Mutating a nanobody against a Bola-like protein, round by round

The target is a Bola-like protein from Pezizomycotina, possibly one domain of the full chain: MSASSGVTPESLKALLEEKVGAVHVEIADLSGGCGQMFEAVIVSQQFEKKTTLARHRLVNAALKEQIAAIHAWTPKCHTPEEWEKKKAQA

The starting nanobody, with residues numbered sequentially along the chain: QVQLVEYGGGSVQAGGYLRLSCVASGSDGIFWEMGWYRQAPGKERELVASIFKSGGANYADSVKGRFTISRDNAKNTVYLQMNSLKPEDTAVYYCAALESIFSESDYWGQGTQVTVSS

Folding the sequences together gives this model.
Amino acid sequence: MSASSGVTPESLKALLEEKVGAVHVEIADLSGGCGQMFEAVIVSQQFEKKTTLARHRLVNAALKEQIAAIHAWTPKCHTPEEWEKKKAQA
Amino acid sequence: QVQLVEYGGGSVQAGGYLRLSCVASGSDGIFWEMGWYRQAPGKERELVASIFKSGGANYADSVKGRFTISRDNAKNTVYLQMNSLKPEDTAVYYCAALESIFSESDYWGQGTQVTVSS
């Protein structure tokens, strides 16, 4: 197990809700609990009318200190409308 | 003065393949994120695939299983392998990137045309 970063799924979720207005967040720690590699589904109205890169910039700004402290960060950013459509196709 | 230049576009029959590359210059470091976007006539520009410095990747649902994104960090180059091409893949393909997690803007290439004939 890699050394812990001190970053947790719970802390990331809280910041995304507070700073990005996320209404749905799914976070997986891909580093076996070491808090070093995360994949995240983030659903927010604030992503409306933004390109994927603009959405990632918004998330990076909100989580700047946390992302800098970990090895890997892979966000998947959806509007609520996009998320409902994606779920219907699954 | 970051510049992104796309290569590898062209015309191909349905069922064929193409490989796009995008070379980034003007930065001393490894780009945080690089990716491919496309815009067909009369449609909005959409994500095709993106890849982070760490190797994590995102794909549009319409291309999963057919397209593969990869990168060579030493060359600041991103690739898109496009297999099983369909006429609906016809578009201008743009390379785009975020230089760092601190970036307040993104970079875009001039685009390369991909045309898939039935």

Every structure and every verdict on binding below is computed from a modelled interface, and none of it was measured.

1. Round 1 was Asn58→Asp, in CDR2. The mutation is favored by the calculation, so it became the incumbent, the design that later rounds had to beat. The original Asn58 made only slight contact with the target's Lys76, while Asp58 settled firmly against it. The likely reason is charge: an acidic side chain suits a lysine neighbor better than a neutral amide does.

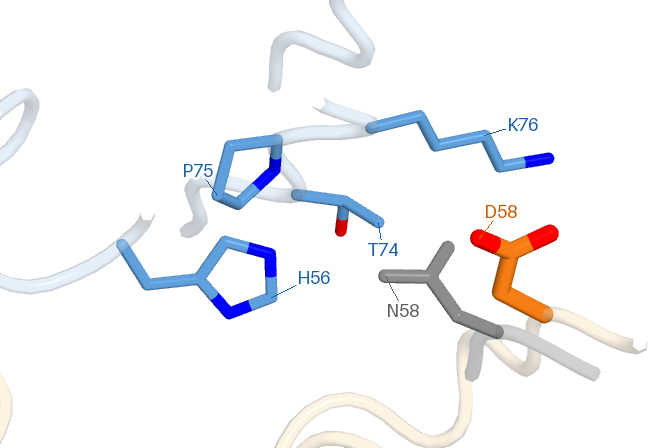
Close-up of Asn58→Asp, with the old side chain in gray, the new one in orange and the target's His56, Thr74, Pro75 and Lys76 in blue. Each close-up shows one of several predicted models, with close polar atoms joined by dashes; only those that persist from model to model count as bonds in the text.

2. Round 2 changed the CDR2 residue next door, Ala57→Thr. Predicted affinity rose again, and Thr57 was carried forward. The contacts offer little explanation. Alanine grazed the target's Lys76, and threonine does no more than that. Threonine is a little larger and more polar, but nothing in the modelled contacts shows how that helped.

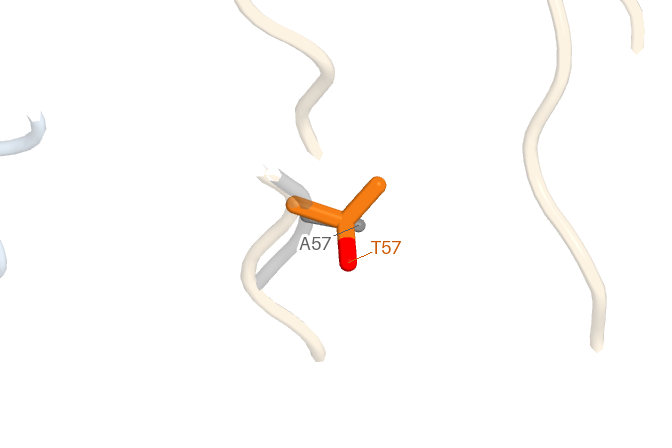
Close-up of Ala57→Thr, where no target residue is close enough to be drawn.

3. Round 3 paired Ser54→Asn in CDR2 with Ala96→Tyr in CDR3. The pair is strongly disfavored by the calculation, and the incumbent stayed. Before the change, Ser54 lightly touched the target's Ala72 and Thr74, and Ala96 lightly touched its Leu53. Afterwards the model could not settle on a placement, so there are no new contacts to read. Both replacements are bulkier, which may be the problem where small residues sat near the target, but the pair doesn't show which one did the damage.

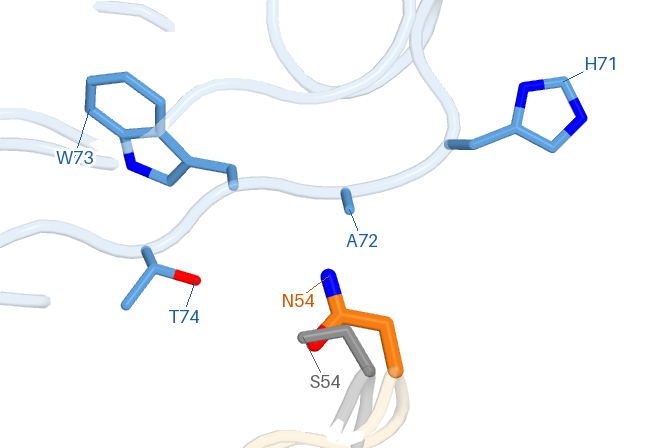
Close-up of Ser54→Asn, with the target's His71, Ala72, Trp73 and Thr74.

4. Round 4 was Phe52→Ser, also in CDR2. The variant is far less likely to bind, by the model, and was dropped. Phe52 lay against the target's His56, Thr74 and Pro75. With serine there, no reliable pose came back. Serine is small and polar, so it probably cannot replace the broad nonpolar surface that phenylalanine offered to those three residues.

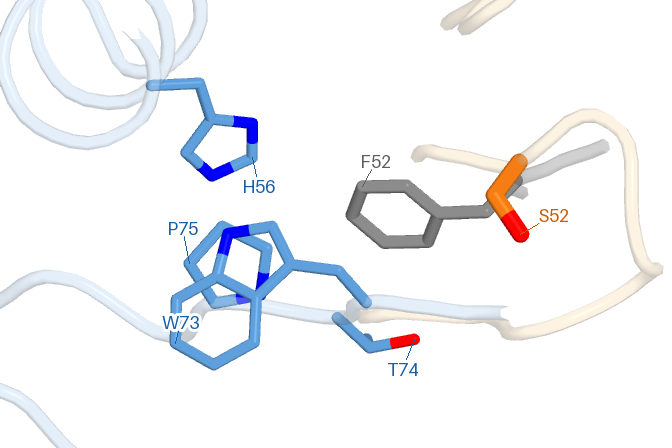
Close-up of Phe52→Ser, with the target's His56, Trp73, Thr74 and Pro75.

5. Round 5 tried a gentler swap at the same position, Phe52→Tyr. It is predicted to be very harmful, and Phe52 stayed. This is the surprising one, because Tyr52 kept the contacts with the target's His56, Thr74 and Pro75 and even added a side-chain hydrogen bond to the backbone of Pro75. The contact picture doesn't account for the drop. One possibility is that the added hydroxyl is poorly tolerated in a mostly nonpolar spot, at a cost the new bond does not repay.

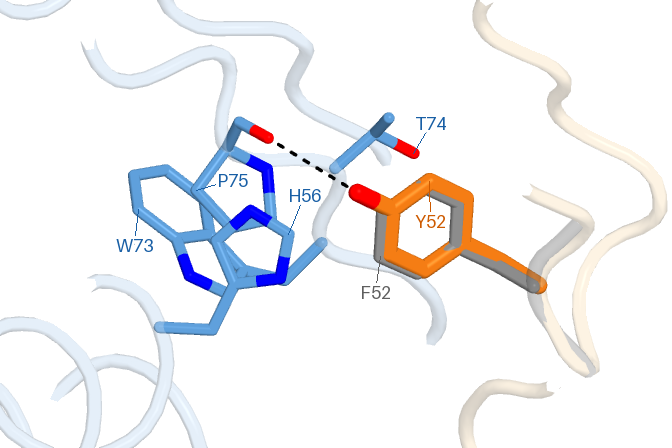
Close-up of Phe52→Tyr, with the target's His56, Trp73, Thr74 and Pro75.

6. Round 6 combined Trp32→Tyr in CDR1 with Ser54→Gly in CDR2. Together they outperformed the incumbent in silico and replaced it. Trp32 had been stacked against the target's Trp73 and Pro75; Tyr32 instead makes a side-chain hydrogen bond to the backbone of Trp73. Gly54 still makes only light contact, now with Met37 and Ala72 of the target. Tyrosine's polar hydroxyl, which can form that bond, may have helped, but the two mutations came together and the credit can't be divided.

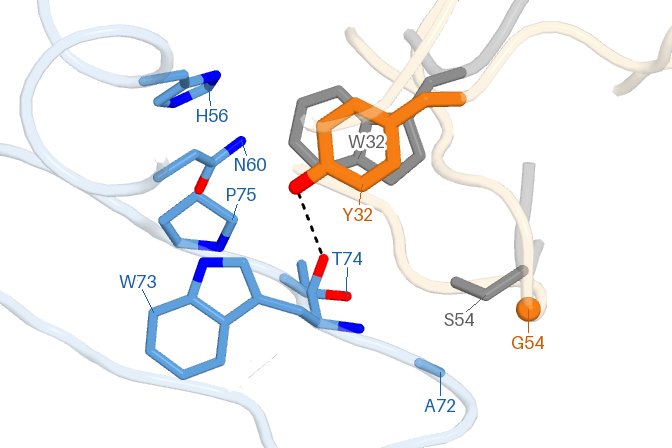
Close-up of Trp32→Tyr and Ser54→Gly, with the target's His56, Asn60, Ala72, Trp73, Thr74 and Pro75.

7. Round 7 took the new residue further, Tyr32→Ile. It is predicted to be harmless, with the score essentially unchanged, so the incumbent kept Tyr32. Isoleucine cannot make the side-chain hydrogen bond to Trp73 and only brushes the target's Asn60. Elsewhere, the binder's Glu33 gained packing on His56, and Ile101 gained Lys64 and Ala68. Against that, Thr57 lost a backbone hydrogen bond to Lys76, and Ile101 lost both its backbone hydrogen bond to Asn60 and its packing on Trp73. These gains and losses may roughly cancel.

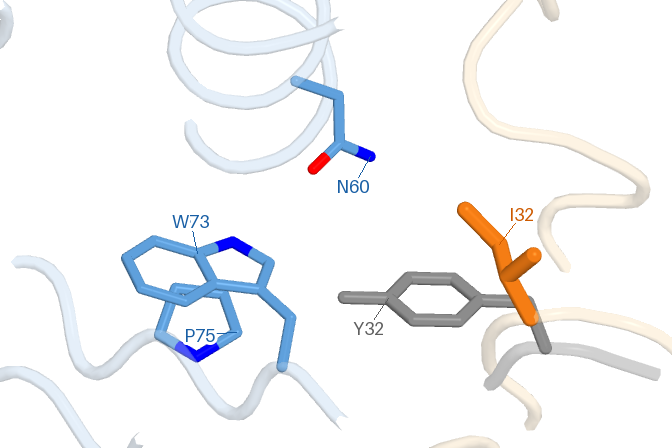
Close-up of Tyr32→Ile, with the target's Asn60, Trp73 and Pro75.

8. Round 8 paired Tyr32→Trp with Asp58→Phe. The double mutant underperformed badly in silico and was rejected. Trp32 went back to packing on the target's Trp73 and Pro75, without the hydrogen bond. Phe58 still lay against Lys76, but it has no negative charge to offer that lysine, a plausible part of the loss. Thr57's backbone hydrogen bond to Lys76 disappeared too, while Tyr37 gained packing on Leu53 and Ile101 on Asn60. Neither mutation was isolated here.

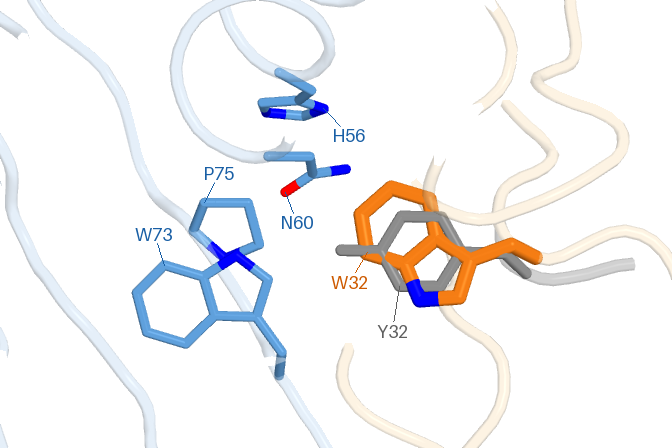
Close-up of Tyr32→Trp, with the target's His56, Asn60, Trp73 and Pro75.

9. Round 9 made two CDR3 changes, Glu99→Pro plus Phe102→Tyr. The pair is more likely to bind, by the model, and became the incumbent. Position 99 had no steady contact with the target before or after. Phe102 had packed on the target's Lys64, Ile67 and Ala68, and Tyr102 kept only Lys64. The gain may therefore come from elsewhere: Tyr32 picked up Asn60, Glu33 picked up His56 and Tyr37 picked up Leu53, although Ile101 lost its backbone hydrogen bond to Asn60 and its packing on Trp73. Which mutation mattered more is unknown.

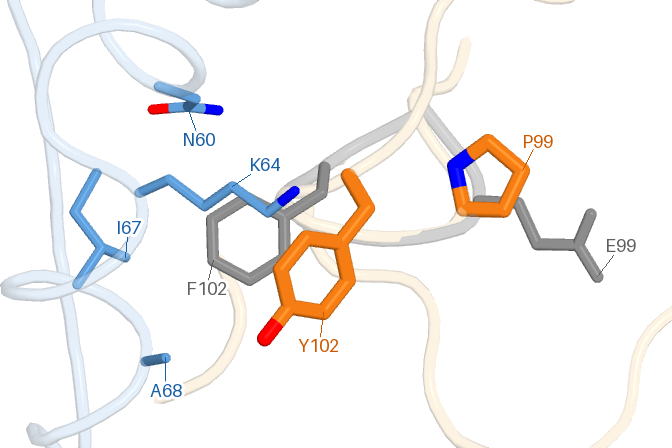
Close-up of Phe102→Tyr and Glu99→Pro, with the target's Asn60, Lys64, Ile67 and Ala68.

10. Round 10 joined Ala96→Val to Tyr102→Arg, both in CDR3. Predicted affinity fell, clearly though not drastically, and the incumbent held. Val96 packed on the target's Leu53 more firmly than alanine had, and Tyr37 gained side-chain hydrogen bonds to the backbones of Thr52 and Leu53. However, Arg102 lost the contact with Lys64, Glu33 lost its packing on Leu53, and Tyr37 lost its packing on Thr52. Like charges repel, so arginine facing a lysine is a reasonable suspect, though the pair leaves that unproven.

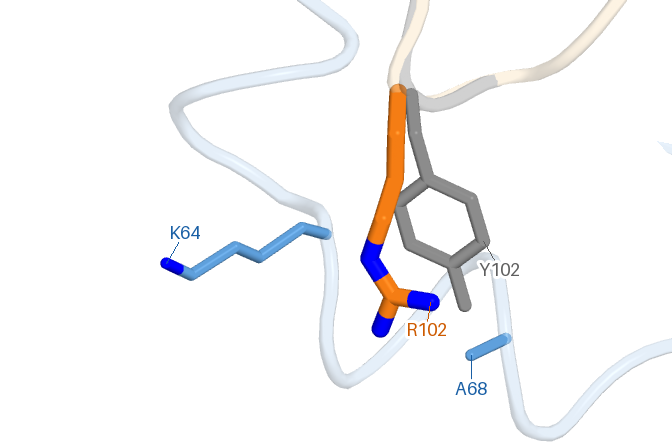
Close-up of Tyr102→Arg, with the target's Lys64 and Ala68.

11. Round 11 was Gly56→Arg in CDR2. It is strongly disfavored by the calculation and went no further, even though the new side chain looks busy. Gly56 had merely touched the target's Thr74, whereas Arg56 packed on Leu30 and Thr74 and formed a salt bridge with Glu39. The cost appeared elsewhere, as Tyr32 lost Asn60, Ile101 lost Ala68 and Trp108 lost Leu53. Putting so large a side chain where there had been none may have disturbed the rest of the interface.

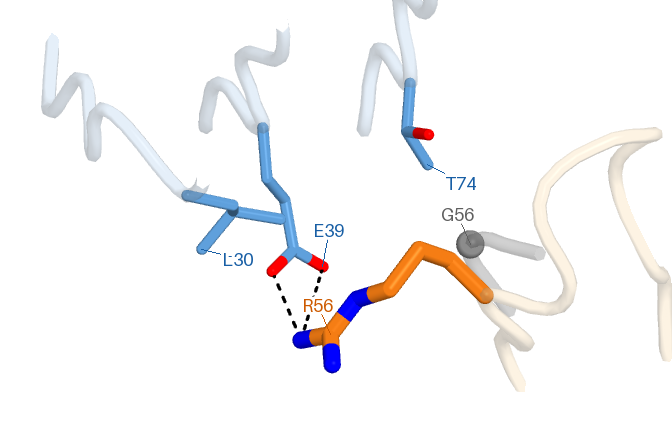
Close-up of Gly56→Arg, with the target's Leu30, Glu39 and Thr74.

12. Round 12 replaced two CDR3 acids, Glu104→Gln plus Asp106→Tyr. The double mutant is much less likely to bind, by the model, and was discarded. In the incumbent, Glu104 gave a backbone hydrogen bond to the target's Arg57, while Asp106 made a salt bridge with that same arginine and packed on Leu53. The variant had no dependable pose. Losing negative charge beside Arg57 is the likeliest cause, Asp106 being the one with the salt bridge, but the two were not tested apart.

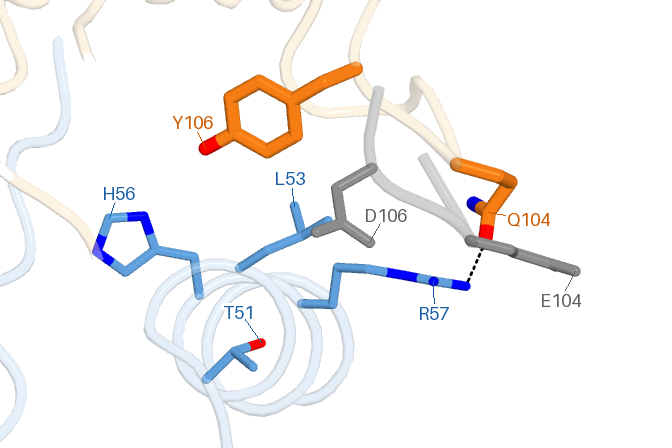
Close-up of Asp106→Tyr and Glu104→Gln, with the target's Thr51, Leu53, His56 and Arg57.

13. Round 13 brought back Phe52→Tyr, now with Tyr102→Phe. The combination is predicted to be very harmful, and the incumbent stood. Tyr52 made the same contacts as in round 5, including the hydrogen bond to the backbone of Pro75. Phe102 packed on the target's Asn60, Lys64 and Ile67, more than Tyr102 had reached. Ile101 regained its backbone hydrogen bond to Asn60 and its packing on Trp73 but lost Ala68, while Tyr32 lost Asn60 and Tyr37 lost Leu53. Since Phe52→Tyr had already failed alone, it could explain this result; the effect of Tyr102→Phe stays unclear.

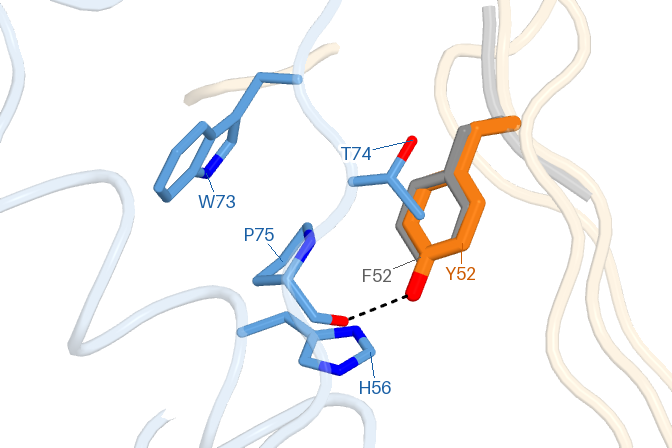
Close-up of Phe52→Tyr, with the target's His56, Trp73, Thr74 and Pro75.

14. Round 14 paired Phe52→Ile with Leu98→Tyr in CDR3. Predicted affinity fell steeply, and neither was kept. Phe52 had its usual place against His56, Thr74 and Pro75, and Leu98 packed on the target's Leu53 and Arg57. No trustworthy pose emerged for the variant. Isoleucine is nonpolar but lacks an aromatic ring, and tyrosine is larger and more polar than leucine; either change could be at fault.

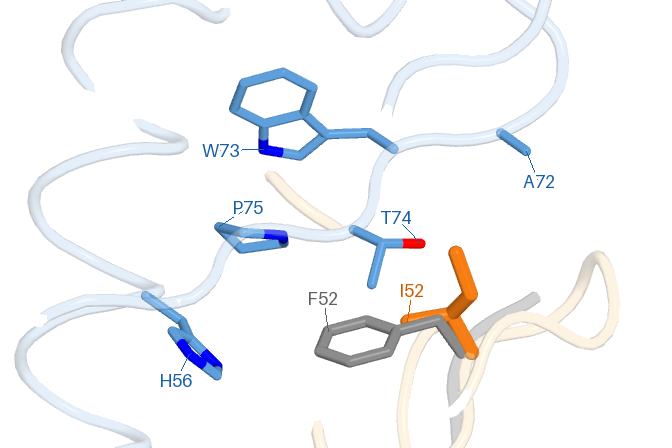
Close-up of Phe52→Ile, the variant laid onto the earlier design's pose, with the target's His56, Ala72, Trp73, Thr74 and Pro75.

15. Round 15 tested Phe52→Val alone. It underperformed the incumbent by a wide margin in silico, so phenylalanine stayed. Val52 only skimmed the target's Trp73 and Thr74, giving up the packing on His56, Thr74 and Pro75. Tyr32's packing on Asn60 and Thr57's backbone hydrogen bond to Lys76 went as well. Valine is nonpolar but probably too small to fill the space.

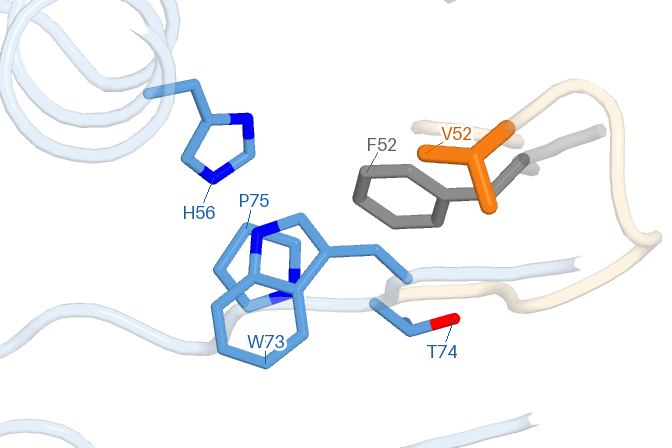
Close-up of Phe52→Val, with the target's His56, Trp73, Thr74 and Pro75.

16. Round 16 was Leu98→Asp. The mutation is heavily disfavored by the calculation, and the incumbent was left unchanged. Leu98 had packed on the target's Leu53 and Arg57, and with aspartate the model found no convincing pose. A charged side chain is a poor match for Leu53, and the nearby Arg57 evidently did not make up for that.

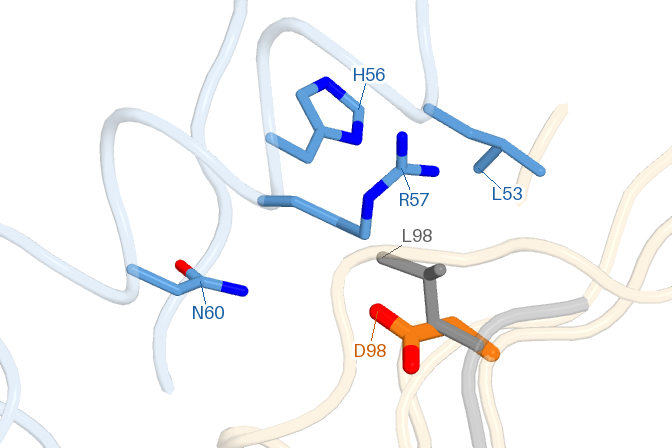
Close-up of Leu98→Asp, the variant laid onto the earlier design's pose, with the target's Leu53, His56, Arg57 and Asn60.

The overall best is therefore the design from round 9, carrying Trp32→Tyr, Ser54→Gly, Ala57→Thr, Asn58→Asp, Glu99→Pro and Phe102→Tyr. It is predicted to bind far better than the start, through an interface modelled with confidence: QVQLVEYGGGSVQAGGYLRLSCVASGSDGIFYEMGWYRQAPGKERELVASIFKGGGTDYADSVKGRFTISRDNAKNTVYLQMNSLKPEDTAVYYCAALPSIYSESDYWGQGTQVTVSS

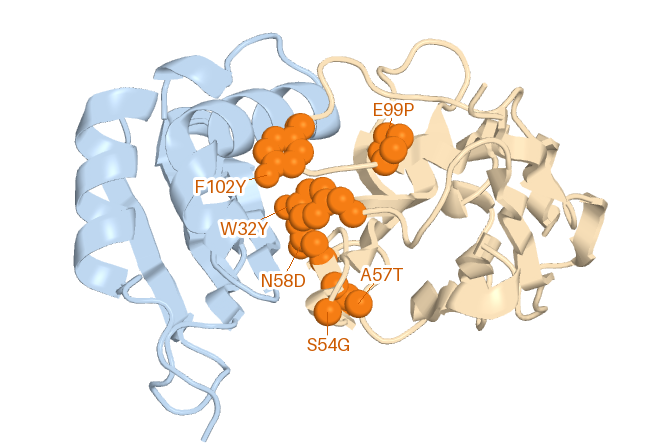
The whole final complex, with the target in pale blue, the binder in pale orange and the side chains that differ from the start as orange spheres.

What does this target want from a binder? The predictions favor phenylalanine at position 52, against His56, Thr74 and Pro75: serine, tyrosine and valine each failed alone, and isoleucine failed in a pair. They favor leucine at 98, against Leu53 and Arg57, and a charge there should be avoided. Around the target's basic residues, they favor acids: Asp58 beside Lys76, and probably Asp106 beside Arg57, though that one was only tested together with Glu104. Thr57 helped for reasons the contacts don't show. Gly56 is best left small. Position 32 looks tolerant, since tyrosine and isoleucine scored alike. Tyrosine at 102 is a reasonable choice near Lys64, and arginine a doubtful one, but both were judged only in pairs. The broader lesson is that an added contact, even a hydrogen bond or salt bridge, did not guarantee a better prediction, so check what the rest of the interface loses in exchange.